Designing a minibinder for a bacterial YbaK domain protein

A loop glutamine, with acidic residues and a hydrophobic stretch of strand nearby, marks this site on a bacterial YbaK/aminoacyl-tRNA synthetase-associated domain-containing protein. All structures and outcomes here were computed from models of the interface, not measured.

Target sequence: MRTFSEVKELLAELEIPYNIVEHPASHSTEESDNYIKDYEGCRSKTLILANKKSTQFYMIIMDDAKQVDMNRLGEIIGVKRLHFVSEERLEDMLGLNSGIVSLFGLVGKHYNNMHIYFDQQMLDDYQIQTFHPNDNTKTIFFAMDACFTILKSQGYEYQIIDL

Starting binder, 82 residues: SARAEIARLIDEVVEAGDDYSMATVDELLRLASENGVRYREVLAEIRERQKAAGKSPDLAELLQDLAEAAKELFEEQHRARQ

A model of the two together, with the target as the first chain:
């Protein structure tokens, strides 16, 4: 799920308040960040990792600006041989066609072997999340805890970790 | 000045320990938002002053109350845009 309409419709369905900022068409992360820099909100990134055999998957949601220490992440979640999931597998699992990975990729899908983690620092530093849809003239803002409401609506549990 | 009042409200929260009022929290976040002081800047200042006071209060409750107040402020601003 990546479109402005789809995300807006889901948020409305779940009764989640959201705001929309319209801006000139953005062609890069830097450009979109500049258009919204005067608004409170977190640009997050979502990593999908797997164990060595690719039988367990780990979704990590964190501040886009934060560097990932893969060894520390593996120690925290108890997995020694983490690796990034290929773009092909991500397309199969989340229905993402060369798009940015997000928790919205789980909407309408349930994987018993997907384990979801939020970085405590992101949750401490930001109370507003942003979403950047396929319409590059729009950015959607919603409360950070809406991420949990969305996941629960899709039958997912999550953990908060200190990266 | 608004910056001086923000600093005073932060001091009030820190000095109250576990007995801070939600009215103080709400006013702090509203004033910070109106004056371009980011939520994470408010948090950083609270943490710094708690350390300087030699306190280690139940920060978890304060963080939850700040997060709730920030969410309520966002929702109020959303309604104002409707």

That glutamine, the target's Gln127, initially lay against the binder's Tyr39 on helix 3 and Ala67 and Ala70 on helix 4. The binder's Arg40 and Lys71 formed salt bridges to the target, while its Phe74 covered the hydrophobic patch.

The first candidate, with valine in place of the binder's Arg38 and isoleucine in place of Arg40, was predicted to bind worse. From the loop before helix 3, Arg38 had hydrogen bonded to the target's Lys37 backbone, while Arg40 had engaged its Asp125 and Tyr126. Hydrocarbon side chains cannot make those polar bonds, which may be why no reliable pose emerged.

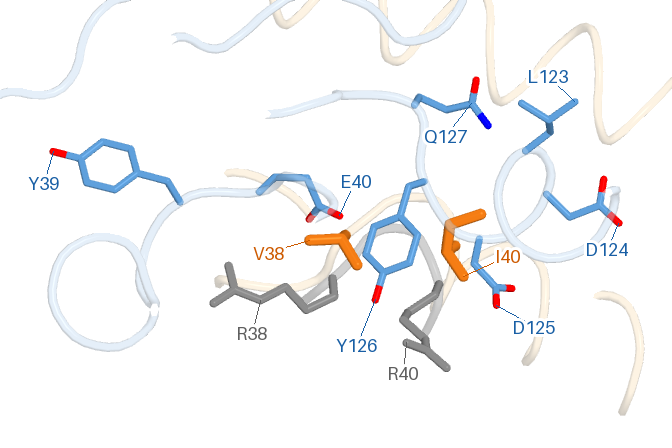
Replacements Val38 and Ile40 overlaid on the starting pose near target Glu40, Asp125 and Tyr126, with old side chains gray, new ones orange and target residues blue. Throughout, dashed lines are the polar contacts of just the one model drawn; the discussion ignores those that don't recur across predictions.

Glutamate in place of Leu43, with leucine in place of Arg81, gave a predicted loss. Leu43 had grazed the target's Asp124 and Asp125, and Arg81 had rested on its Asn19. The new complex was uncertain, but glutamate might have been repelled by those aspartates.

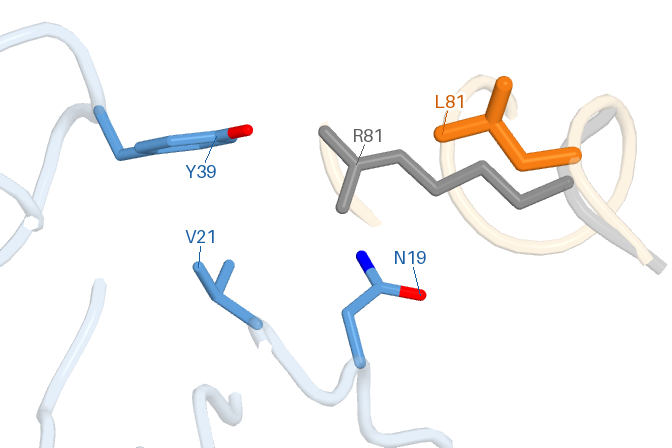
Replacement Leu81 overlaid on the starting pose near target Asn19, Val21 and Tyr39.

Threonine in place of Ala67, asparagine in place of Lys71 and tyrosine in place of Phe74 were together computed to be unfavorable. Asparagine could not preserve Lys71's salt bridge to the target's Asp145, though with three changes on helix 4 and no dependable pose, the cause remained open.

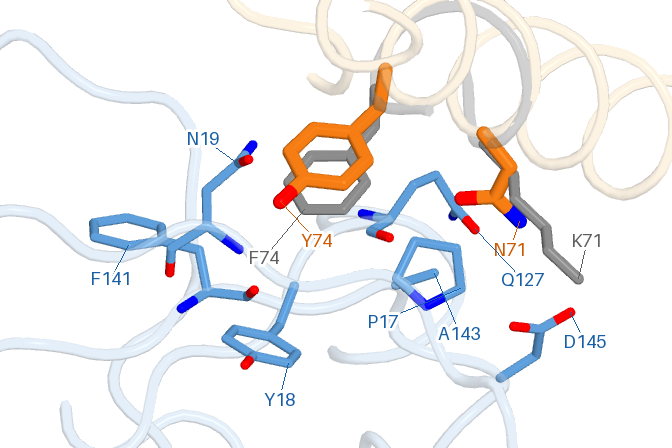
Replacements Tyr74 and Asn71 overlaid on the starting pose near target Phe141 and Asp145.

Tyrosine in place of Arg47 on helix 3 was predicted to be damaging. The arginine had only skimmed the target's Asp124 and Asp125, yet the candidate could not be placed with confidence. Longer-range attraction to those acids may have mattered.

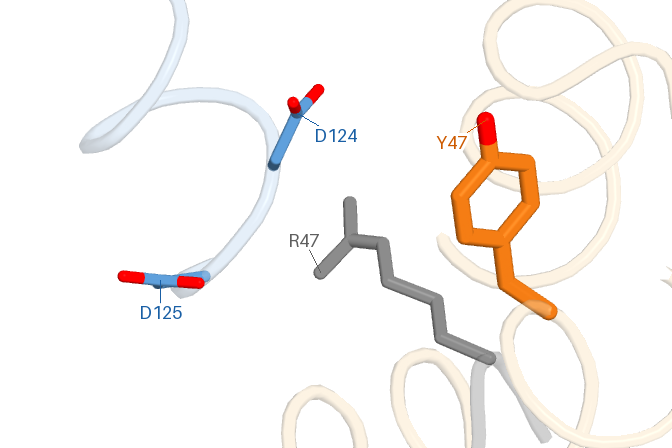
Replacement Tyr47 overlaid on the starting pose near target Asp124 and Asp125.

Valine in place of His78 on helix 4 brought a large predicted gain, and this candidate became the incumbent, the design to build on. Histidine had touched the target's Pro17 and hydrogen bonded to its Tyr18 backbone and Asn19. Valine gave up both bonds and nestled against Pro17 and Tyr18, while the binder's Phe74 lost contact with Asn19. This spot apparently suited a compact nonpolar group, perhaps because histidine's bonds did not repay the cost of shedding water.

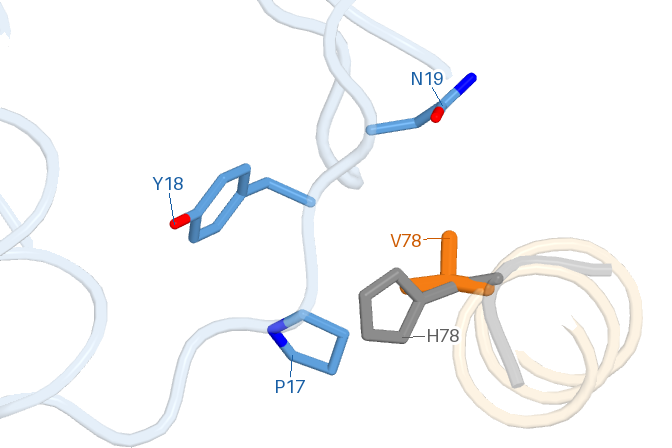
Valine in place of His78, beside target Pro17, Tyr18 and Asn19.

With serines in place of Ala67 and Arg81 and alanine in place of Lys71, predicted affinity decreased sharply. Ala67 had sat against the target's Gln127, Lys71 against its Ala143 and Asp145, and Arg81 marginally against its Asn19. No convincing pose remained, and the missing salt bridge was one plausible contributor.

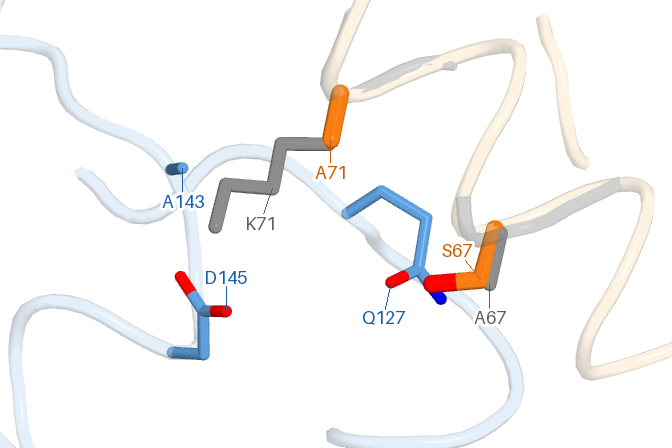
Replacements Ala71 and Ser67 overlaid on the earlier pose near target Gln127, Ala143 and Asp145.

A candidate carrying tyrosine in place of Arg38 and arginine in place of the binder's Tyr39 was predicted to bind far worse. Arg38 had contacted the target's Lys37, Asp38 and Glu40, while Tyr39 had lain against its Asp125 and Gln127. The swap preserved net charge but left the pose unresolved, suggesting that the placement of these groups mattered.

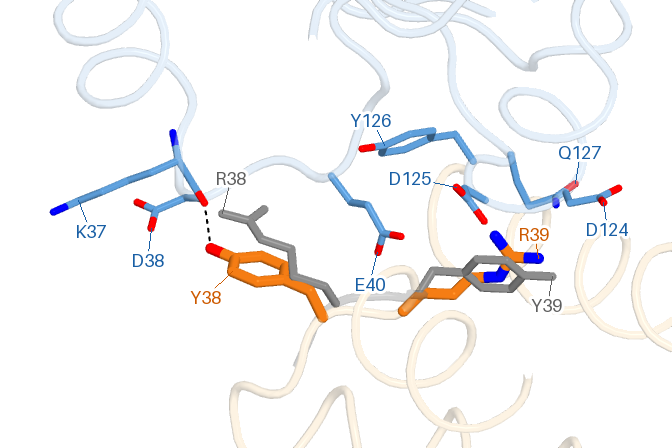
Replacements Tyr38 and Arg39, with target Lys37, Glu40, Asp125 and Gln127.

Phenylalanine in place of Lys71, methionine in place of Val78 and valine in place of Arg79 were computed to be strongly unfavorable. The binder docked differently. Position 71 left the target's Asp145 for the patch around Ile128, Phe141 and Phe142, and position 78 moved from the target's Pro17 and Tyr18 to its Glu40, Gln127 and Ile128. Position 79 lost its faint contact with Pro17. The new ring may have competed with the binder's Phe74 for the same patch.

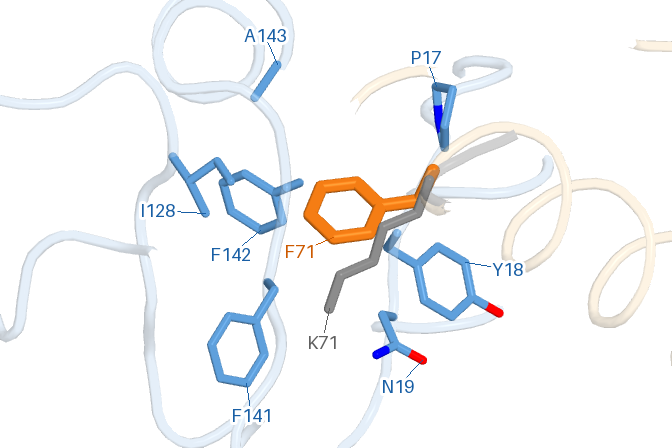
Phenylalanine in place of Lys71 near target Ile128, Phe141 and Phe142, with the old binder overlaid on the new pose.

Valine in place of Ala67, with arginine in place of Lys71, produced a large predicted loss. Although the positive charge was retained, no trustworthy pose resulted. Branched valine might have crowded the target's Gln127, or arginine might have fitted poorly beside its Ala143 and Asp145.

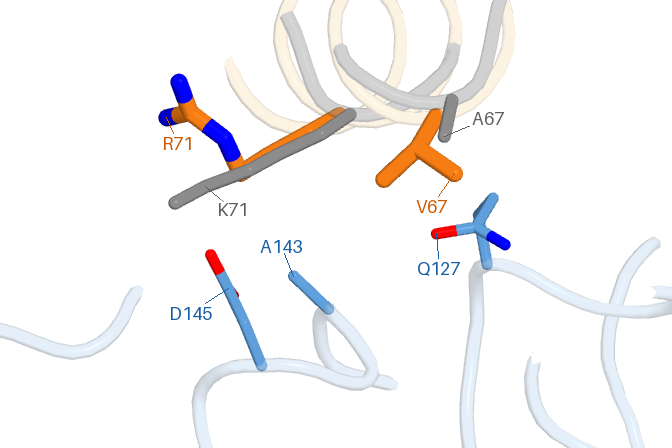
Replacements Val67 and Arg71, with target Gln127, Ala143 and Asp145.

With lysine in place of Arg40 and isoleucine in place of Lys71, predicted affinity decreased. Lys40 still lay against the target's Asp125 and Tyr126 but lacked arginine's hydrogen bond to the latter. Ile71 kept contact with the target's Ala143 and lost the Asp145 salt bridge. The missing polar bonds probably outweighed a regained contact between the binder's Arg81 and the target's Asn19.

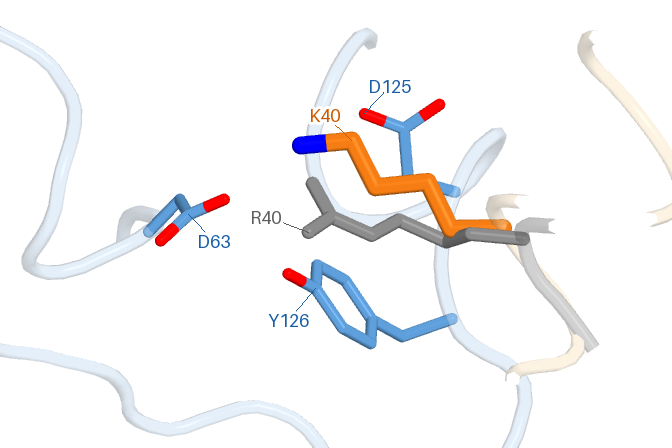
Lysine in place of Arg40, with target Asp63, Asp125 and Tyr126.

Tyrosines in place of Gln50 and Phe74 were predicted to be damaging. Position 50 made no lasting target contact either way. Tyr74 stayed on the hydrophobic patch and added a hydrogen bond to the target's Phe141 backbone, while the binder's Glu75 met the target's Ala143 and approached its Asp145. That repulsion, or the cost of burying a hydroxyl, could have outweighed the new bond.

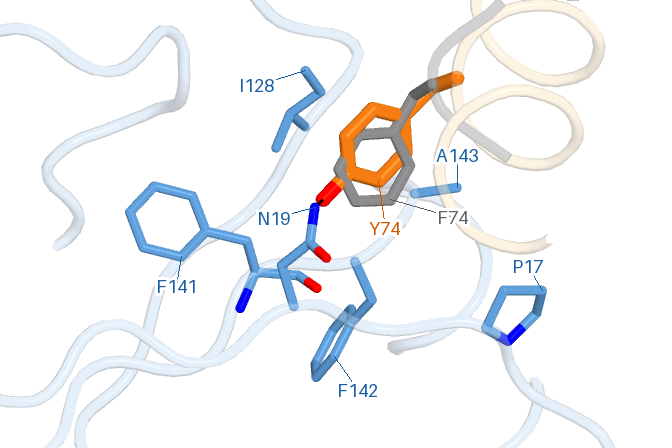
Tyrosine in place of Phe74, with target Ile128, Phe141 and Phe142.

Lysine in place of Arg38, phenylalanine in place of the binder's Tyr39 and arginine in place of Ala67 were computed to be unfavorable. Lys38 kept the bond to the target's Lys37 backbone and added one to the target's Tyr39 backbone, but lost Asp38 and sat near the target's positive Arg43. Phe39 no longer reached the target's Asp125. Arg67 gained a salt bridge and a hydrogen bond to the target's Asp124, apparently too little compensation.

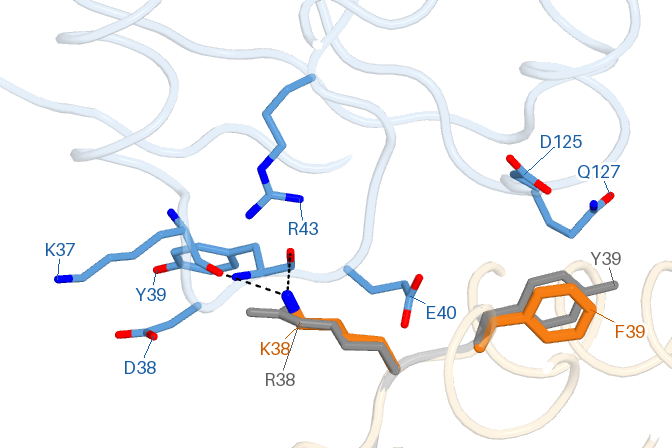
Replacements Lys38 and Phe39, with target Lys37, Glu40, Arg43 and Gln127.

Serine in place of Leu43, glutamine in place of Glu61 and phenylalanine in place of Leu63 were predicted to be advantageous, and all three joined the incumbent. The contacts did not explain why. Serine, like leucine, scarcely reached the target's Asp124, the other two positions made no consistent target contact, and the binder's Glu68 even drew near the target's like-charged Asp145.

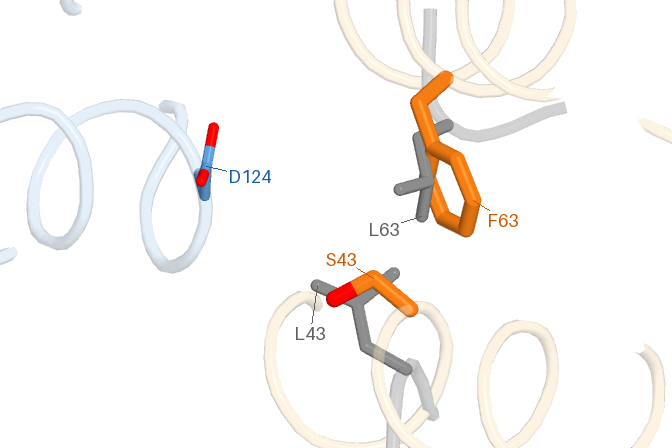
Replacements Ser43 and Phe63, with target Asp124.

With arginines in place of the binder's Tyr39 and Ser43 and glutamine in place of Ala67, the candidate was predicted to bind much worse. Tyr39 and Ala67 had both touched the target's Gln127, and Ser43 had been peripheral. As with the earlier arginine at 39, no clear pose formed, hinting that the ring mattered, although that replacement was never tested alone.

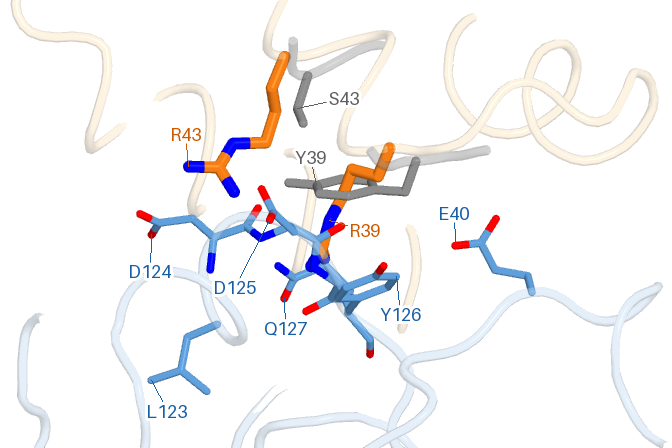
Replacements Arg39 and Arg43 overlaid on the earlier pose near target Asp124, Asp125 and Gln127.

With glutamine in place of Ala70 and alanine in place of Glu72, predicted affinity increased, and both were kept. Gln70 met the target's Gln127 as alanine had, position 72 still had no stable target contact, and the binder's Arg38 was no longer close to the target's Arg43. Reduced repulsion or a fuller fit against Gln127 may have helped, but neither replacement was isolated.

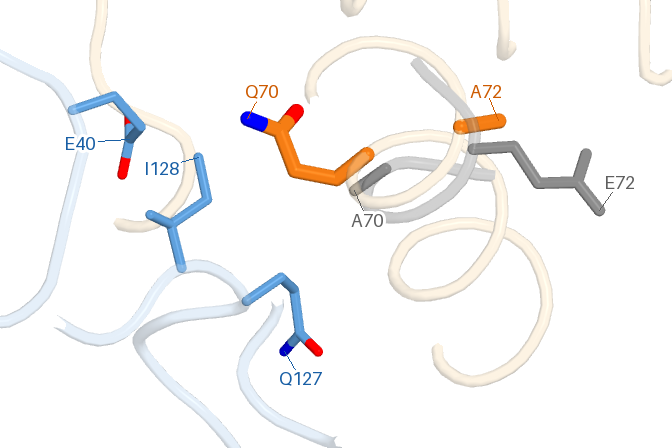
Replacements Gln70 and Ala72, with target Glu40, Gln127 and Ile128.

The best design overall carried Ser43, Gln61, Phe63, Gln70, Ala72 and Val78. It had a confidently modelled interface and was predicted to bind far better than the start.

Final sequence: SARAEIARLIDEVVEAGDDYSMATVDELLRLASENGVRYREVSAEIRERQKAAGKSPDLAQLFQDLAEAQKALFEEQVRARQ

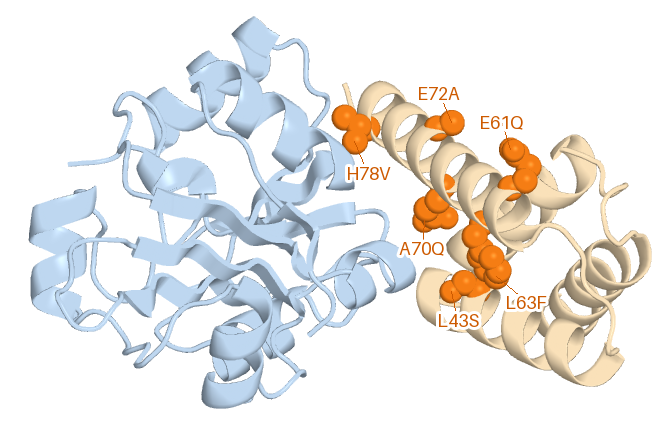
The whole final complex, with the target pale blue, the binder pale orange and side chains that differ from the start as orange spheres.

For this target, the predictions favored a compact nonpolar residue at binder position 78 against the target's Pro17 and Tyr18, the only gain traced to a single replacement. On evidence from combined replacements, they also favored phenylalanine at 74 over the target's Ile128, Phe141 and Phe142, lysine at 71 for its Asp145, and arginines at 38 and 40 to hydrogen bond with its loops. Around the target's Gln127, they preferred tyrosine at 39, alanine at 67 and glutamine at 70. They argued against removing Arg47, putting arginine at 39, or assuming that lysine and arginine, or phenylalanine and tyrosine, were interchangeable.